Mutating a minibinder against a phosphoglycolate phosphatase

The binder covered a mostly helical surface of phosphoglycolate phosphatase from a Phycisphaerae bacterium, where two helices and an adjoining loop presented nonpolar side chains bordered by acidic ones. The structures and outcomes described here were computed, so they are plausible but untested predictions.

Target sequence, possibly one domain of the enzyme: MLVLFDIDGTMLSSEGVGVRSIEETCEAMFAKTCSLDGIPVGGRLDPLIWDDVCAKYEIKNTALLHDEFRKRYVDILAKNISAVAVTVLPGVKDLVSALAATDNVTLGLVTGNYEETGRMKVEQAGFDSSIFTANAWGTDGKVRNELPPVAIANHDEVGPVVLLGDTIHDVTSGKSAGCNVIAVCTGSHDRGRLEASEPDLLLEDLSDVEAVLHWMTNIHNQ

Starting binder, 65 residues: MKKVLNEKMSLRALLIILDFQIIFYGEDKLTKSKKETVEELKRLIEIRKKINAATGISDDEVPFN

Predicted starting complex, target first:
């Protein structure tokens, strides 16, 4: 069984350190105050957020400029993340520990983050990022729907796939790839919006770890 | 997988993992290596019970690792 986690708003919260670090990076690069106000961030790919920043500030977006942004953003986030409480969301610690202890379960990340920033957030929360072996990062597709297939292709097992996320983008991308989708109300999108996207399971949070594991077992045994 | 299991884990976390091994595989279908994992879990559970009893520390106070 493959279990794919979104990071922000699903596994952890980080007091907006990502948004602040993007703004700080852009300010350093452009020598002026930069804001993500009016730019959607929840469930979005960081390269697409960068595209929107370039559009907002009328910056010619080149591959070289994007590579410079990525490198500087990684360094700035590394400095800033040590000064915030990165909080593991309810039940995620025990859920991940149970899945990681199980040989026929492969763990992966499906995230809009760059690899460096995604691993950094997960490690700051107290996880060993190396337990997630079937991953897709914000650079692995042009749209979120392209990410779950990349993660699925990065594992050797045949079997059902479960995807956990907090946005309608997680639900839509997971369903389009044939995943069984759990949506949680712990992040960017509210319950009504998530319900309308038709997840296979909708939860307030992951605090009832035994119920989540039981549901996954039923999927596995189908 | 054995890298995830350690003596710093809470009693609650260890019990959840043990129960999941039994439910996910089926108790009657455990291979030799999965039986070894179950025995390691039982050992860690007994160690954690002794630590919690000896220190009076609530299982909720066990540090995240």
């Amino acid at each position: 069984m493959l279990v794919l986690f979104d990071i922000d708003g699903t596994m952890l919260s980080s007091e907006g350190v990502g948004v602040r670090s993007i703004e700080e990076t852009c300010e350093a690069m452009f020598a002026k105050t930069c804001s993500l106000d009016g730019i959607p961030v929840g469930g979005r790919l960081d390269p697409l957020i960068w595209d929107d920043v370039c559009a907002k500030y009328e910056i010619k977006n080149t591959a070289l400029l994007h590579d410079e942004f990525r490198k500087r953003y990684v360094d700035i986030l590394a400095k800033n993340i040590s000064a915030v409480a990165v909080t593991v969301l309810p039940g995620v610690k025990d859920l991940v520990s149970a899945l990681a202890a199980t040989d026929n379960v492969t763990l992966g990340l499906v995230t809009g983050n760059y690899e460096e920033t995604g691993r950094m957030k997960v490690e700051q929360a107290g996880f060993d990022s190396s337990i997630f072996t079937a991953n897709a990062w914000g650079t692995d597709g042009k749209v979120r729907n392209e990410l779950p297939p990349v993660a699925i292709a990065n594992h050797d097992e045949v079997g059902p796939v479960v995807l956990l996320g907090d946005t309608i983008h997680d639900v839509t991308s997971g369903k389009s790839a044939g995943c069984n989708v759990i949506a949680v109300c712990t992040g960017s999108h509210d319950r009504g919006r998530l319900e309308a996207s038709e997840p296979d399971l909708l939860l307030e949070d992951l605090s009832d770890v035994e119920a989540v594991l039981h549901w996954m077992t039923n999927i596995h045994n189908q | 997988m054995k890298k995830v299991l350690n003596e710093k884990m809470s009693l609650r976390a260890l019990l959840i993992i043990l129960d999941f091994q039994i439910i996910f595989y089926g108790e009657d279908k455990l291979t030799k290596s999965k039986k070894e994992t179950v025995e390691e879990l039982k050992r860690l559970i007994e160690i954690r019970k002794k630590i919690n009893a000896a220190t009076g520390i609530s299982d909720d106070e066990v540090p995240f690792n």

The binder laid its first helix across this surface, with its N-terminal loop alongside. Each round mutated the current lead, initially the starting binder, and was compared with it.

In round 1, F24Y lowered predicted binding sharply. Binder Phe24, in the first helix, had nestled among target Met1, Thr102, Val105 and His220. Tyrosine kept those neighbours and hydrogen-bonded to His220, while binder Tyr25 lost its bonds to target Asn104. The site may have had little room for a hydroxyl, even one with a partner.

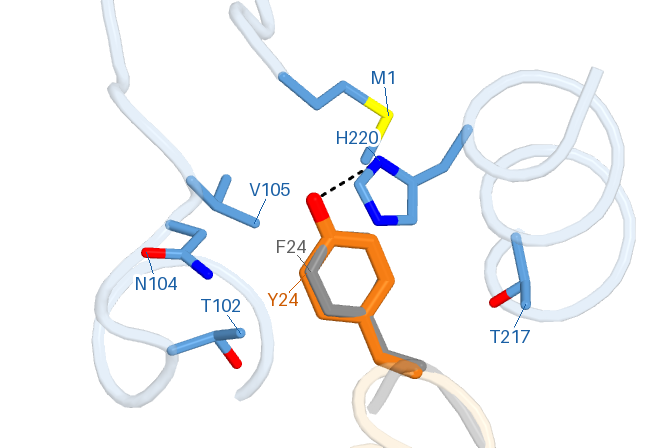
F24Y near target Met1, Thr102, Val105 and His220, with the old side chain gray, the new one orange and target residues blue. Each close-up shows one of several predicted models, with close polar atoms joined by dashes; the text follows the consensus of the predictions, so the two can differ.

Compared with the current lead, the round 2 binder carrying M9E and I17M showed a large predicted loss of affinity. Binder Met9, in the loop, had only grazed target Ser97, whereas helical Ile17 had rested against Ser97, Ala98 and Ala101. The variant could not be placed reliably, leaving the cause unresolved.

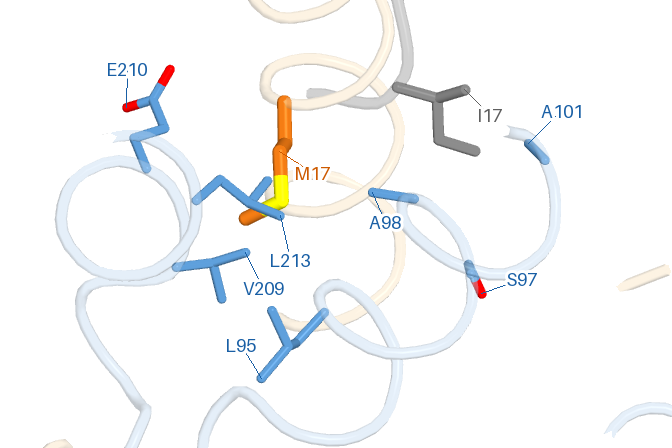
I17M near target Ser97, Ala98 and Ala101, with the variant laid onto the earlier pose.

The round 3 variant, A13F with F24Y and F64Q, was predicted to bind far worse. Binder Ala13 had skimmed target Asp94, and Phe64, in the tail, had touched target Lys93, Gly126 and Phe127. No dependable arrangement emerged, and F24Y, already costly alone, could have been enough to explain the loss.

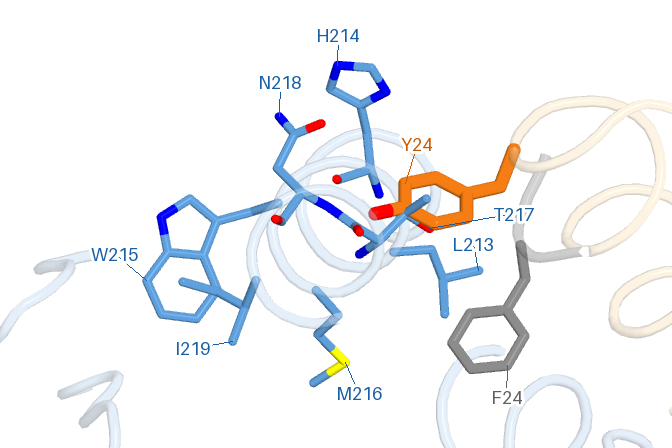
F24Y near target Leu213, His214 and Thr217, with the variant laid onto the earlier pose.

For round 4, M1L, F20I and F24W, the prediction was much weaker binding. Binder Met1 had lain along target Ala100 to Asp103, and helical Phe20 among target Ala98, Leu99, Thr102 and Leu213. Shrinking one aromatic side chain while enlarging another may have spoiled the fit, though the variant's position was uncertain.

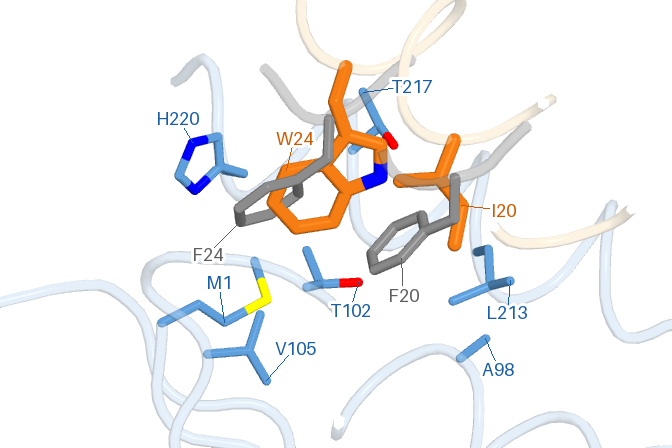
F20I and F24W near target Met1, Ala98, Thr102, Leu213 and His220.

In round 5, L5Y raised predicted binding and became the current lead. Both side chains at this loop position touched target Ala101. Binder Val4 now reached Ala101 too, while binder Met1 and Phe64 lost some contacts. The loop may have settled better, but the contacts gave no clear explanation.

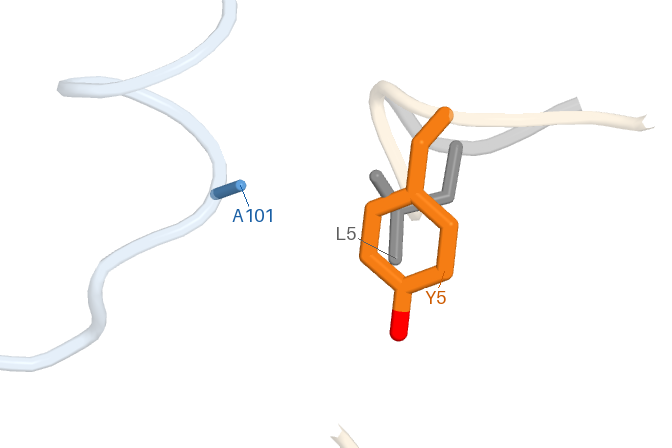
L5Y beside target Ala101.

Against the current lead, the round 6 binder with I16M and F20V lost much of its predicted affinity. Helical Ile16 had contacted target Asp94, Val209 and Glu210. The model found no convincing pose. Valine probably could not fill the nonpolar space of binder Phe20, but the mutations were not separated.

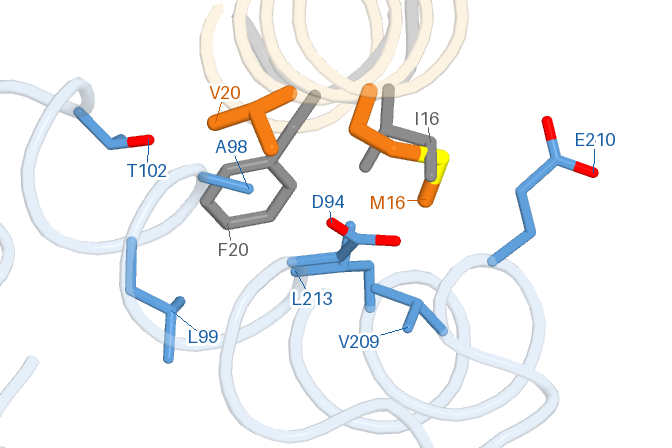
I16M and F20V near target Asp94, Ala98, Val209 and Leu213.

The round 7 variant, A13S with Y25H, was predicted to bind better, and both mutations were carried forward. In the first helix, Ser13 hydrogen-bonded to target Asp94, which alanine had only brushed. His25 lay against target Thr102 and Asp103, giving up the tyrosine's hydrogen bonds to Asp103 and Asn104. A hydroxyl suits a carboxylate, but either mutation could have supplied the gain.

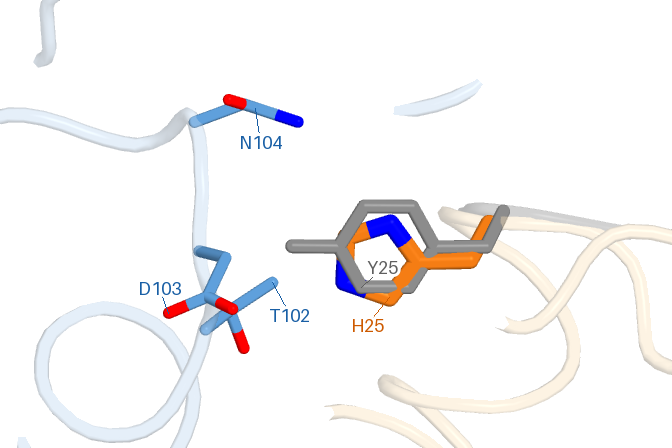
Y25H beside target Thr102, Asp103 and Asn104.

Round 8 paired I17T with I23L, and the predicted outcome was worse. Binder Thr17 kept target Ala98 but lost Ser97. Further along the helix, Leu23 only grazed target His214, where isoleucine had rested, along with Thr217 and Asn221. The smaller, polar threonine perhaps covered its patch poorly.

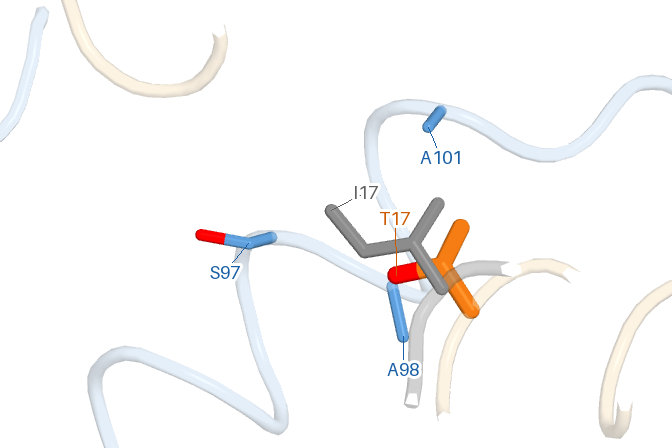
I17T beside target Ser97, Ala98 and Ala101.

In round 9, I23L alone held predicted binding steady and was not kept. Binder Leu23 contacted target His214 and added Thr217. This position apparently accepted either isomer, which pointed to I17T as the likelier cause of the previous loss.

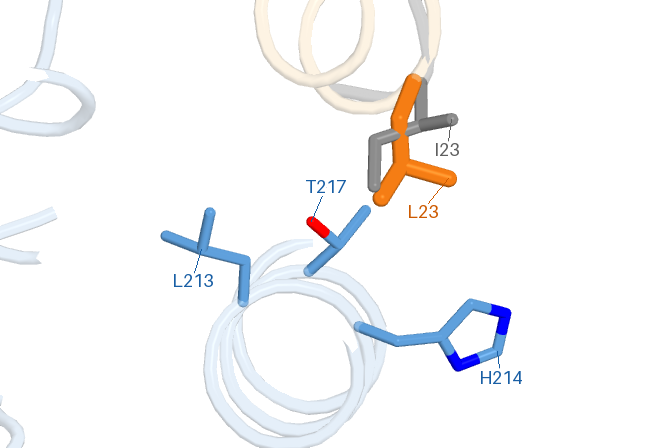
I23L near target Leu213, His214 and Thr217.

Relative to the current lead, the round 10 binder carrying R12K and F64Y showed little change in predicted affinity, and the lead stood. Helical Arg12 had loosely approached target Asp94, Ser207 and Glu210, whereas lysine found no lasting partner. Binder Tyr64 kept target Lys93 but lost Gly126 and Phe127. These contacts seemed to matter little.

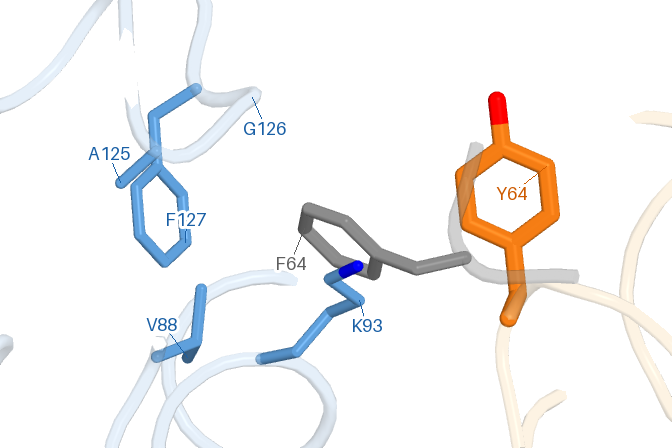
F64Y near target Lys93, Gly126 and Phe127.

The I17L variant of round 11 was predicted to bind worse. Binder Leu17 kept target Ala98 and traded Ser97 for Ala101, which binder Tyr5 no longer touched. Since leucine and isoleucine are equally large and nonpolar, shape probably made the difference.

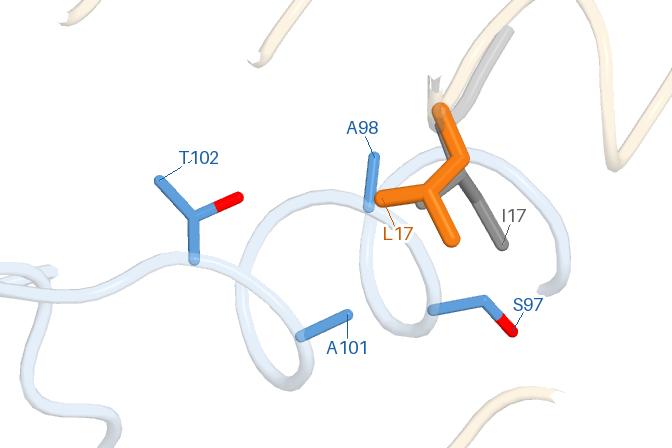
I17L beside target Ser97, Ala98 and Ala101.

For round 12, Y5M, the computed verdict was far worse. Binder Met5 left target Ala101 for Lys93, Gly126 and Phe127, and the pose shifted. Binder Val4 also lost Ala101, and Gln21 exchanged its hydrogen bond to target Thr102 for one to the Ala101 backbone. Flexible methionine may have failed to hold the loop in place.

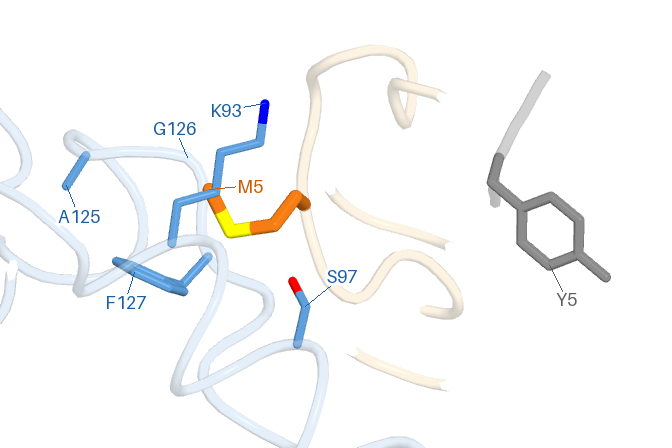
Y5M near target Lys93, Gly126 and Phe127, with the old binder laid onto the new pose.

In round 13, R12L, I17V and D19Q together cut predicted binding steeply. Binder Leu12 had no stable partner, Val17 lost target Ser97, and Gln19 skimmed target Glu210 where aspartate had skimmed His214. The binder moved, Tyr5 leaving target Ala101 for Ala125 and Gly126, and Gln21 losing its bond to target Thr102. Trimming Ile17 plausibly contributed, though it was not isolated.

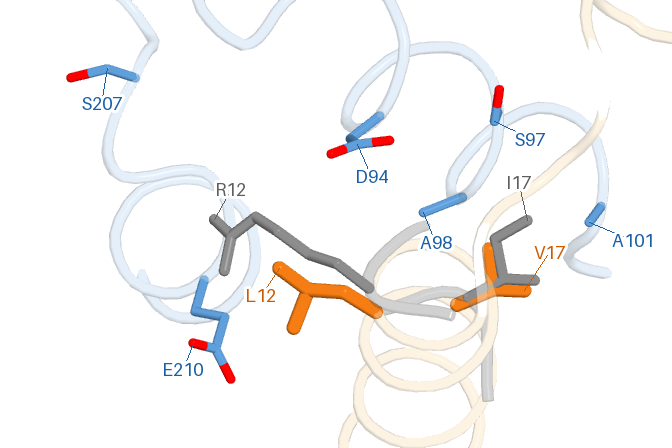
R12L and I17V near target Asp94, Ser97, Ala98 and Glu210.

Compared with the current lead, the round 14 binder with K2H had about the same predicted affinity and was set aside. Lys2, in the binder's loop, had scarcely reached target Asp128, and histidine made no persistent contact, so there was probably little to lose.

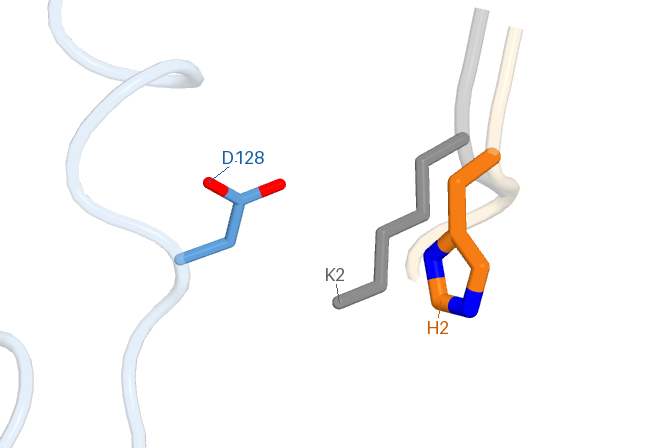
K2H near target Asp128.

The round 15 variant, Y5I with K34Q and E40Y, was predicted to bind better and became the current lead. Binder Ile5 stayed on target Ala101. In the second helix, Gln34 lay against and hydrogen-bonded to target Asp103, which lysine had only grazed, while position 40 remained without steady contact. Binder Lys2 gained Ala101 and a salt bridge to Asp103, and Val4 reached target Ser97. A better-seated loop and the new bond may both have helped, but no mutation was tested alone.

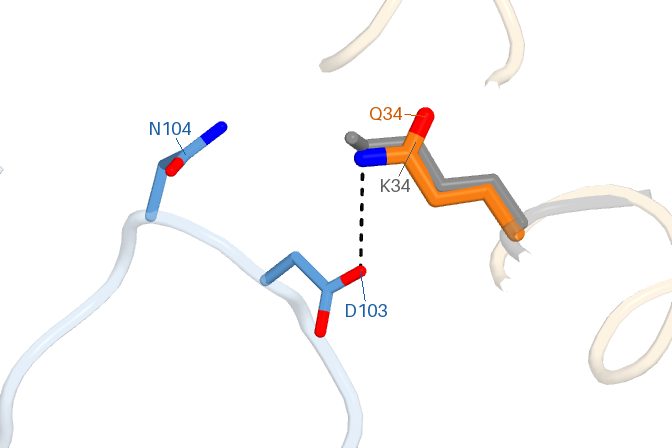
K34Q beside target Asp103 and Asn104.

Round 16 combined I16Y and Q34N, with a far worse predicted result and no trustworthy pose. Tyrosine may have been too bulky for the place of binder Ile16 beside target Val209, or the shorter asparagine may have fallen short of target Asp103.

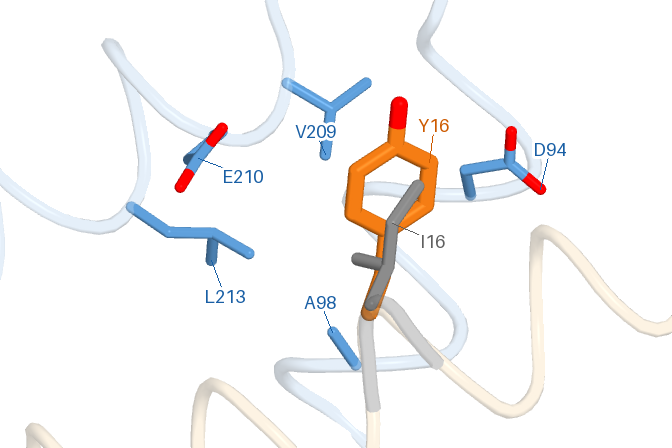
I16Y near target Asp94, Val209 and Glu210.

In round 17, F20Y, F24H and H25N greatly lowered predicted binding. The variant's placement was unreliable. Both binder phenylalanines had occupied largely nonpolar sites that probably disfavored polar rings, though replacing His25 beside target Thr102 and Asp103 could also have mattered.

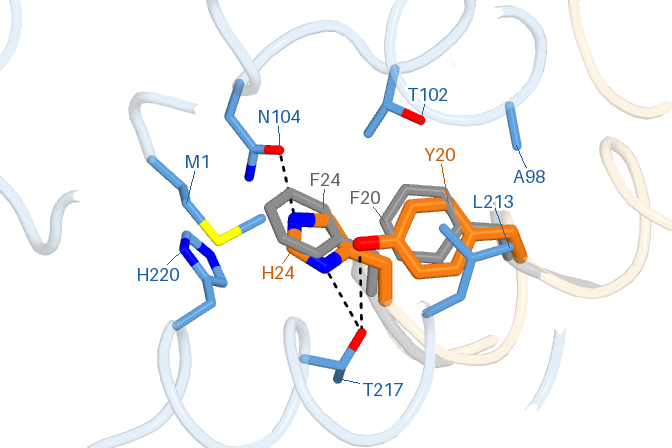
F20Y and F24H near target Met1, Ala98, Thr102, Leu213 and His220.

The best design came from round 15 and carried L5I, A13S, Y25H, K34Q and E40Y. It was predicted to bind far better than the start, with a confidently modelled interface.

Final sequence: MKKVINEKMSLRSLLIILDFQIIFHGEDKLTKSQKETVEYLKRLIEIRKKINAATGISDDEVPFN

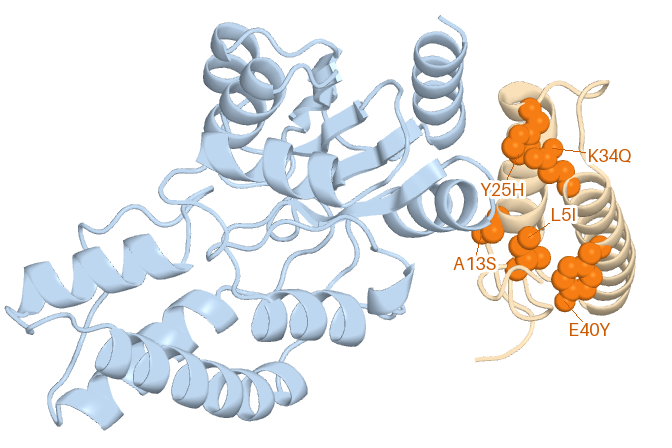
The final complex, with the target pale blue, the binder pale orange and side chains differing from the start as orange spheres.

The predictions favored a nonpolar helical face on the binder: Phe20 by target Ala98, Leu99 and Leu213, Phe24 by target Met1, Val105 and His220, Ile17 over target Ser97 and Ala98, and Ile16 by target Val209. Every variant altering these positions fared worse, although only F24Y and I17L were tested singly. Binder position 23 accepted isoleucine or leucine, and position 5 did well with tyrosine or, alongside other mutations, isoleucine against target Ala101.

Around that core, the favored design offered polar partners: binder Ser13 for target Asp94, Gln21 and His25 for target Thr102, and Gln34 and Lys2 for target Asp103. Binder Arg12 formed a salt bridge with target Glu210, though lysine had been tolerated there. The predictions argued against methionine at binder position 5, reshaping Ile17, and resizing the two core phenylalanines or making them polar, even when that added a hydrogen bond.